The target is a bacterial addiction module toxin of the HicA family.

Target sequence: MTRLRLVTYRELRKVAESCGFEWKRRQGSHNSFKNPEGRIIVIPDHGAQVIVRPLLRKILRDMGISVDEYHKILEKL

Starting antibody Fv: VH: EVQLVQSGAEVKKPGESLKISCKGSGYNIDNGRMGWVRQMPGKGLEWMGDIMFFDSFINYSEKFKVQVTISADKSISTAYLQWSSLKASDTAMYYCARFPRFYLTDDPDDREYWGQGTLVTVSS VL: DIVMTQTPLSLSVTPGQPASISCRSSQSVDKYILYNGLHWYLQKPGQSPQLLIYKISNRASGVPDRFSGSGSGTDFTLKISRVEAEDVGVYYCSQALLGLRTFGQGTKVEIK

Here is the predicted structure of the unmutated complex.
Amino acid sequence: MTRLRLVTYRELRKVAESCGFEWKRRQGSHNSFKNPEGRIIVIPDHGAQVIVRPLLRKILRDMGISVDEYHKILEKL
Amino acid sequence: EVQLVQSGAEVKKPGESLKISCKGSGYNIDNGRMGWVRQMPGKGLEWMGDIMFFDSFINYSEKFKVQVTISADKSISTAYLQWSSLKASDTAMYYCARFPRFYLTDDPDDREYWGQGTLVTVSS
Amino acid sequence: DIVMTQTPLSLSVTPGQPASISCRSSQSVDKYILYNGLHWYLQKPGQSPQLLIYKISNRASGVPDRFSGSGSGTDFTLKISRVEAEDVGVYYCSQALLGLRTFGQGTKVEIK
């Protein structure tokens, strides 16, 4: 039973960078990242506003990490 | 307790198909990767590829990409390695291993585990 | 593919003496601290490989402190401060950067 912790763009970017994702470009608020495996994610930057739960779940899935892995990474940041 | 249990030894002839299995238990199978490692008689370790149960994302070694198929059935926590037509040069020990993606903590879910190996012998 | 080159390929060691194994990668493998890194394995005779050192210098659970890893960039070293009879086997370095894994050729360690 896992609760999903909601985060902002800055926080999720730190998680993504810890997982090897590198920033590639921005288009409007959308920031694209790519990791060495060839996975691509897009994270919207809305400042202090947290990323809504459905979108966060999609981004984590695109990153290829589980909710449990995500929480463990957050604890290390 | 984490266990990776592989299917039993196989004796096959060239041209036959084969599918071997590795069943994982005791850890969160959505974390990390289940990989396959070949060791030919008297030789070193060769990573063949891996799969995430999480979303079926597969990485192949370029050497093995066209030689084998890696797959999984998440409902029974099992990964597979499959040949459509075996060659004598496929004679080897095949290990499965669970690799944590990031080695984040000392928890059992973040550790590396290896199966006991499946000996495949292909001879006329 | 990132090629991992080990030297020497074989060691014959008197018990109690130190041993050192080098691993060189064809490109840098220590770029992402959390994602991947350089690992060392021991395969004892008749056994599955076992992780000794992960992420260059971290000993796996149960590994004696006579084993140590070091290095950066493309050059890495495994040291055994005092070889014991139970340390016999084949040692492999491995990298897992870029989502692809490769092993070195292995270094066979024997007791003289």

The site includes a largely nonpolar patch (C19, I65, I73), a loop carrying P36 and E37 next to strand residue R39, and the charged helical residues D68, E69, K72 and K76. Binder residues are marked HC (heavy chain) or LC (light chain) and numbered sequentially along each chain; unmarked residues are the target's. All structures and binding outcomes here are in silico predictions, not measurements.

At the start, CDR-H3 sets HC F102 on the nonpolar patch and HC L104 against I73 and K76. HC R33, HC D55 and HC D110 form salt bridges with E37, R39 and K72, respectively, while the LC covers S18 to G20 and P36. Each candidate is made from, and compared with, the best design so far, called the baseline.

L to P at LC position 98 is predicted to improve binding. Both side chains rest on P36, so the contacts do not explain the gain, though proline may stiffen CDR-L3. This candidate becomes the baseline.

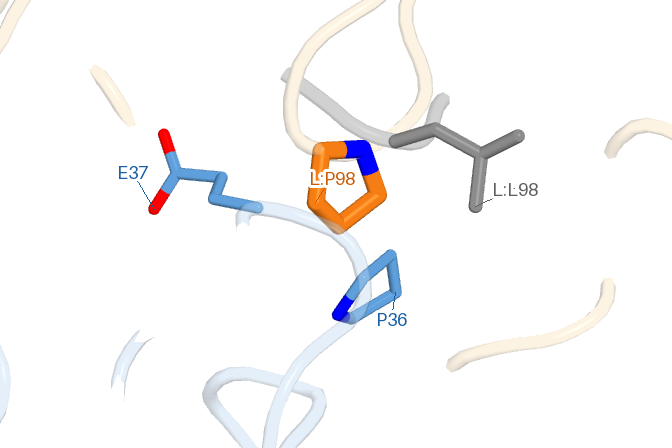
L to P at LC position 98 beside P36 and E37, with the old side chain gray, the new one orange and target residues blue. Throughout, dashed lines are the polar contacts of just the one model drawn; some don't hold up in repeat predictions, and the text doesn't count them.

With D to E at HC position 30 and G to E at HC position 32, the binder likely ranks below the baseline. These CDR-H1 positions lose their faint contacts with S66 and E69. Added negative charge near D68 and E69 may be unwelcome. Neither mutation is kept.

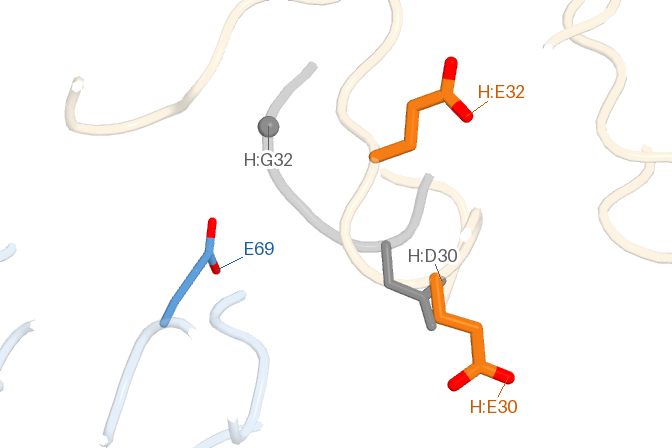
D to E at HC position 30 and G to E at HC position 32, with E69.

The next candidate carries T to W at HC position 105, and predicted binding declines. Threonine in CDR-H3 lies against K72, whereas tryptophan finds no stable contact, perhaps because it is too bulky. The baseline stands.

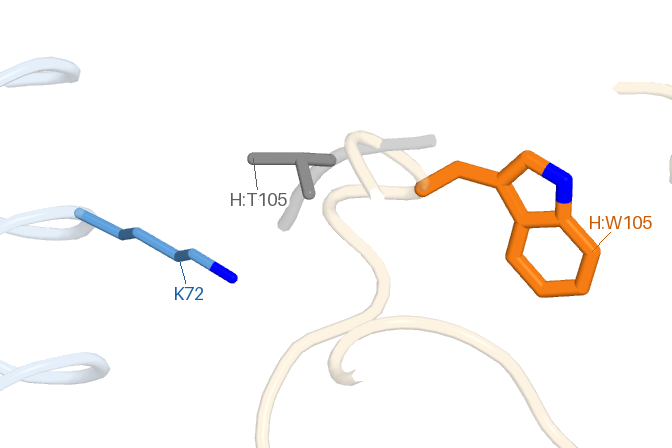
T to W at HC position 105, with K72.

M to Y at HC position 52 plus L to N at LC position 34 is predicted to bind more weakly than the baseline. The CDR-H2 tyrosine hydrogen-bonds to E69 and the G64 backbone, and the CDR-L1 asparagine to S18. However, LC position 34 leaves I73, and HC F54 leaves G64 and I65. The new polar bonds apparently do not repay the lost packing, and the pair is dropped.

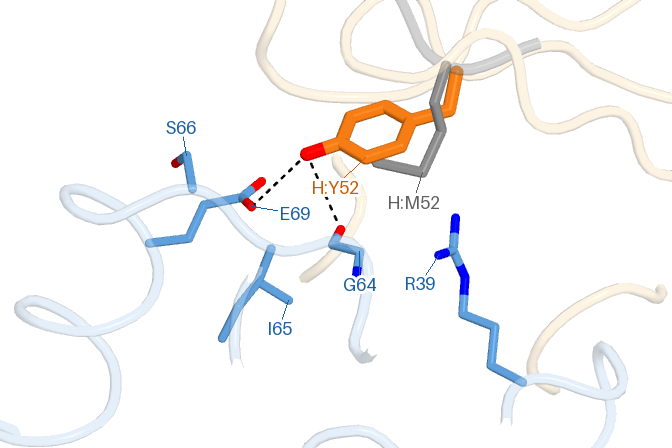
M to Y at HC position 52, with R39, G64 and E69.

The modelled interface with D to T at HC position 30 and Y to F at LC position 32 is likely worse than the baseline's. The glancing HC contact with S66 disappears, and the CDR-L1 ring, without its hydroxyl, keeps G20 but loses P36. Either loss could matter, and neither mutation is retained.

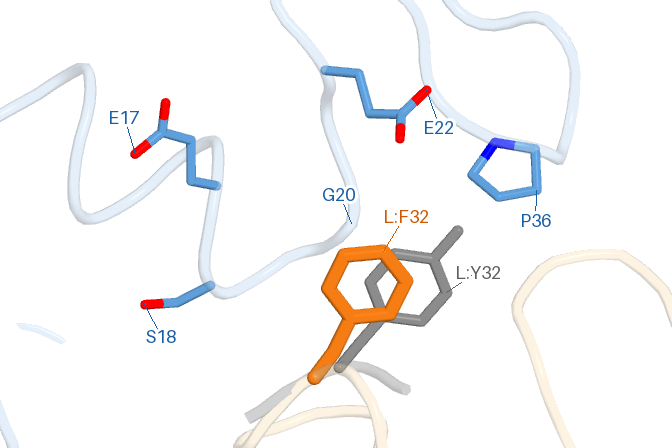
Y to F at LC position 32, with G20, E22 and P36.

L to G at HC position 104, together with P to Y at LC position 98, is expected to impair binding. Glycine gives up the packing against K72, I73 and K76 and the backbone hydrogen bond to K76. Tyrosine spreads over C19, G20, P36 and E37, but HC F102 loses C19 and HC R101 loses its salt bridge to E37. The baseline is unchanged.

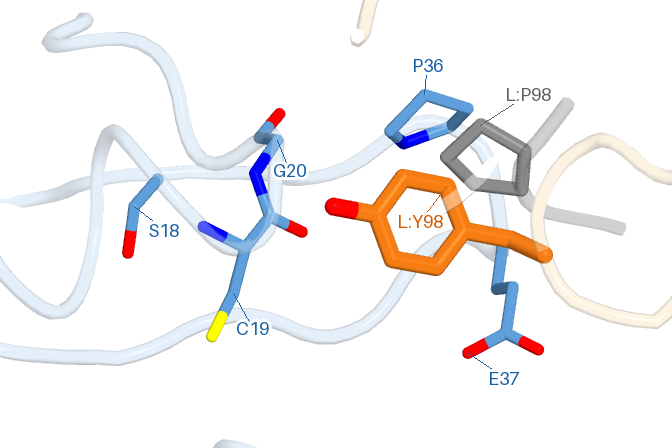
P to Y at LC position 98, with C19, G20, P36 and E37.

With N to R at HC position 31 and G to R at LC position 99, the binder likely falls behind the baseline. HC R31 trades hydrogen bonds to S66 and D68 for a salt bridge to D68, while LC R99 settles against P36 and E37. Repulsion between HC R31 and nearby K72 may offset these gains. Both are set aside.

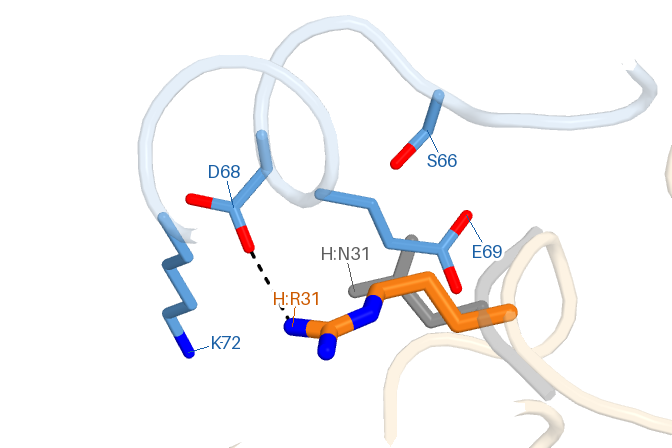
N to R at HC position 31, with S66, D68, E69 and K72.

Two mutations are made in CDR-H3: F to Y at HC position 102 and T to F at HC position 105. Predicted binding declines. The old residues contact C19, I73 and K72, but this candidate cannot be placed reliably. A hydroxyl on the nonpolar patch may be costly, as may another large ring at HC position 105. The baseline stays.

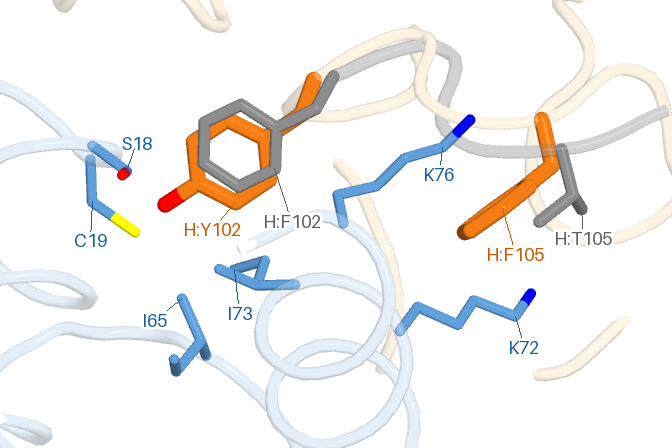
F to Y at HC position 102 and T to F at HC position 105, with C19, I65, K72 and I73.

F to Y at HC position 57 plus L to F at HC position 104 is computed to be about equivalent to the baseline. The CDR-H2 tyrosine stays on R39 and hydrogen-bonds to the E37 backbone. Phenylalanine preserves the packing on K72, I73 and K76, though the hydrogen bond to K76 and the contact of HC T105 with K72 disappear. The pair seems tolerated but is not carried forward.

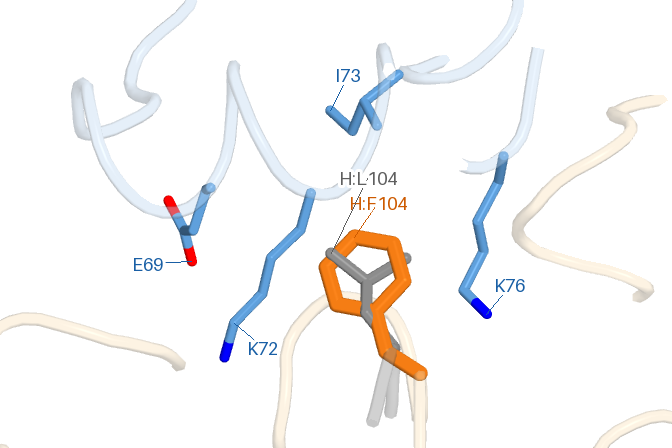
L to F at HC position 104, with E69, K72, I73 and K76.

The computed interface with G to L at HC position 32 and F to Y at HC position 57 is likely poorer than the baseline's. Tyrosine again bonds to the E37 backbone, while leucine loses glycine's marginal contact with E69. Since this tyrosine is tolerated in the previous pairing, suspicion falls on HC position 32, which may have little room for a side chain. Neither is kept.

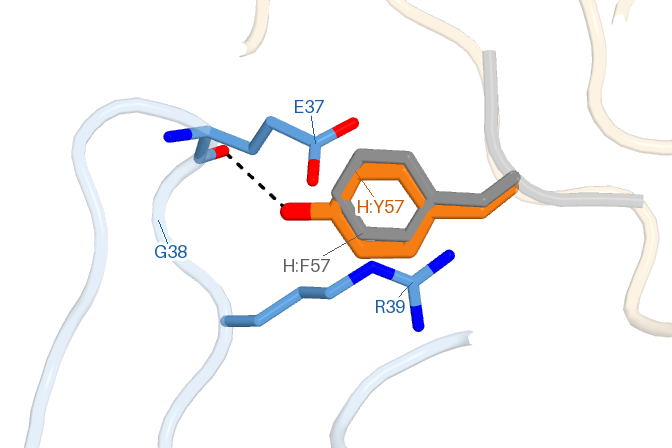
F to Y at HC position 57, with E37, G38 and R39.

R to I at HC position 101, together with P to M at LC position 98, is predicted to impair binding severely. In the baseline, the arginine pairs with E37 and hydrogen-bonds to the M63 and G64 backbone, which isoleucine's side chain cannot do. The proline on P36 is also gone. With no dependable structure, the cause remains open, and the candidate is dropped.

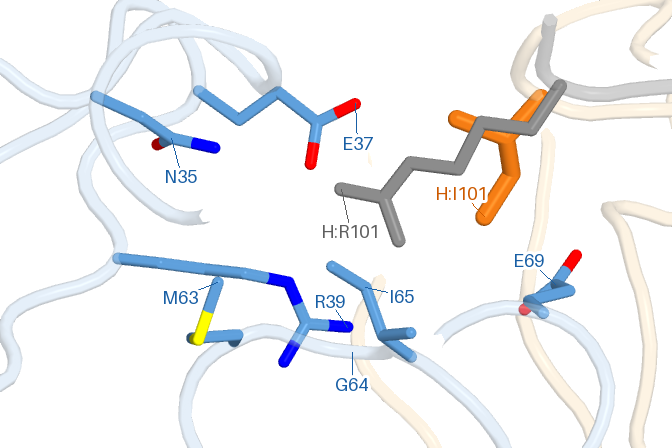
R to I at HC position 101, with E37, R39, M63 and G64.

With F to Y at HC position 54 and P to H at LC position 98, the binder likely ranks below the baseline. The CDR-H2 phenylalanine lies against R61, G64 and I65, and the proline against P36. More polar replacements may suit these surfaces less well, but their placement is uncertain. The baseline holds.

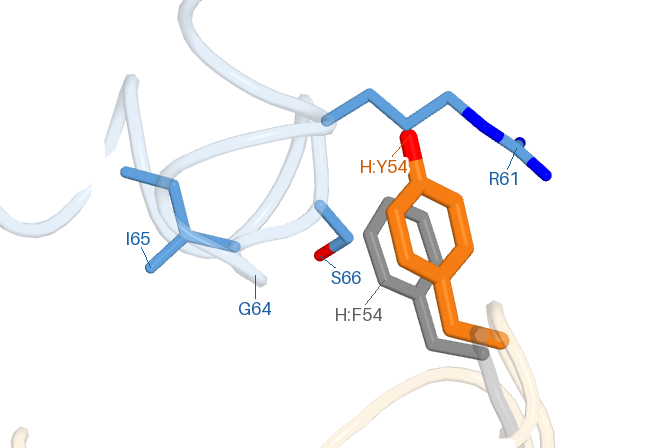
F to Y at HC position 54, with R61, G64, I65 and S66.

The next candidate combines L to N at HC position 104 with Y to F at LC position 32, and the expected result is weaker binding. Asparagine holds none of leucine's contacts with K72, I73 and K76, and LC F32 again misses P36. HC R101 also shifts its salt bridge from E37 to E69. Lost packing is a plausible cause, and both mutations are discarded.

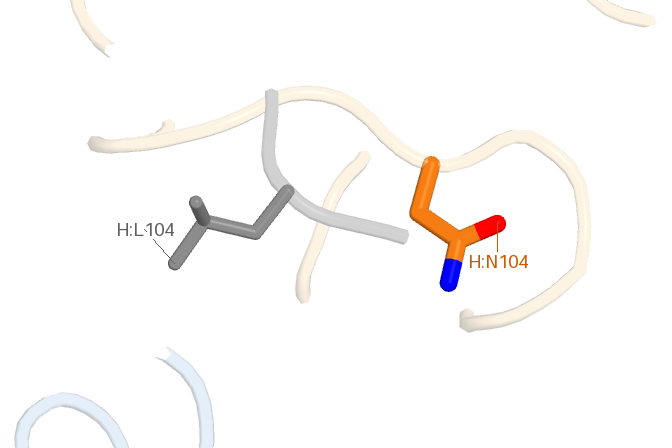
L to N at HC position 104, with the old binder laid onto the new pose and no target residue close enough to draw.

R to E at HC position 101 plus D to N at HC position 109 is predicted to bind far more strongly than the baseline. Glutamate only grazes E69, giving up arginine's salt bridge and hydrogen bonds but also removing a positive charge close to R39. HC position 109 has no lasting contact before or after. Elsewhere, HC L104 reaches E69 and LC L34 gains a hydrogen bond between its backbone and that of S18.

Relief of repulsion may help, but isoleucine removes the same charge in a candidate predicted to be much weaker, so the accompanying mutations or a resettling of CDR-H3 may matter too. Both mutations enter the baseline.

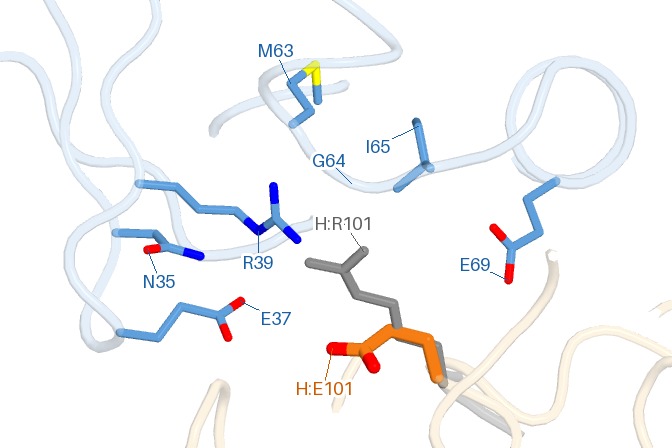
R to E at HC position 101, with E37, R39, G64 and E69.

The modelled interface with F to L at HC position 54 and I to L at LC position 33 is likely better than the new baseline's. HC L54 sits on G64 and I65, where phenylalanine meets R61 and G64, and LC position 33 stays on S18. HC D55 now touches R61, while HC N31 and the HC G32 backbone gain hydrogen bonds to D68 and E69, respectively. The smaller side chain at HC position 54 may let these loops seat closer, although neither mutation is tested alone. Both are kept.

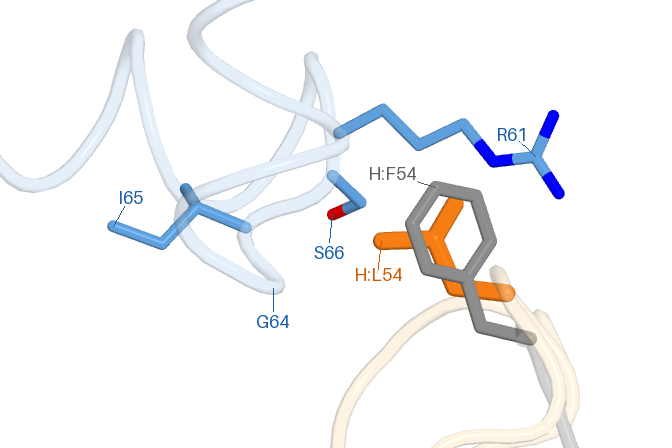
F to L at HC position 54, with R61, G64, I65 and S66.

This candidate is the best overall, with a confidently modelled interface and far better predicted binding than the start. It carries HC L54, HC E101, HC N109, LC L33 and LC P98.

Final sequence: VH: EVQLVQSGAEVKKPGESLKISCKGSGYNIDNGRMGWVRQMPGKGLEWMGDIMFLDSFINYSEKFKVQVTISADKSISTAYLQWSSLKASDTAMYYCARFPEFYLTDDPNDREYWGQGTLVTVSS VL: DIVMTQTPLSLSVTPGQPASISCRSSQSVDKYLLYNGLHWYLQKPGQSPQLLIYKISNRASGVPDRFSGSGSGTDFTLKISRVEAEDVGVYYCSQALPGLRTFGQGTKVEIK

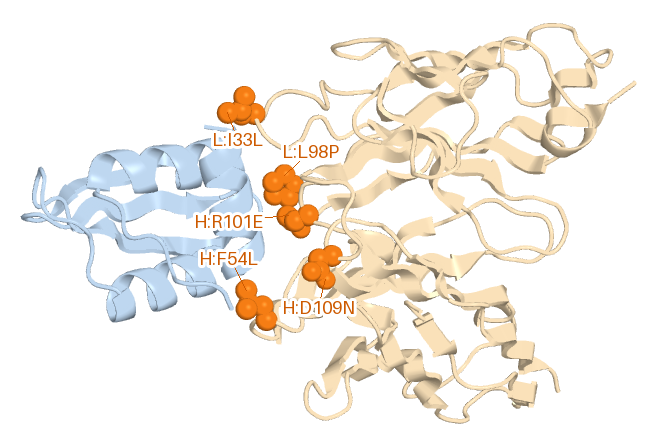
The whole final complex, with the target pale blue, the binder pale orange and side chains that differ from the start as orange spheres.

The predictions favor a hydrophobic center in CDR-H3: phenylalanine at HC position 102 on C19, I65 and I73, and leucine, or possibly phenylalanine, at HC position 104 along K72, I73 and K76. Around it, they favor HC M52 and HC L54 near G64, an aromatic ring at HC position 57 on R39, LC L34 against S18 and I73, and LC Y32 and LC P98 on P36.

Charged target residues are met by complementary partners: HC R33 for E37, HC D55 for R39, and HC D107 and HC D110 for K72, with neutral HC N31 bonding to S66 and D68. HC E101 and HC N109 are favored as a pair, despite little direct contact.

The predictions argue against large side chains at HC positions 32 and 105, glycine or asparagine at HC position 104, added polarity on nonpolar contacts, and positive charge beside R39 or K72, though most of this evidence comes from paired mutations. On this target, extra hydrogen bonds or salt bridges do not by themselves ensure better predicted binding.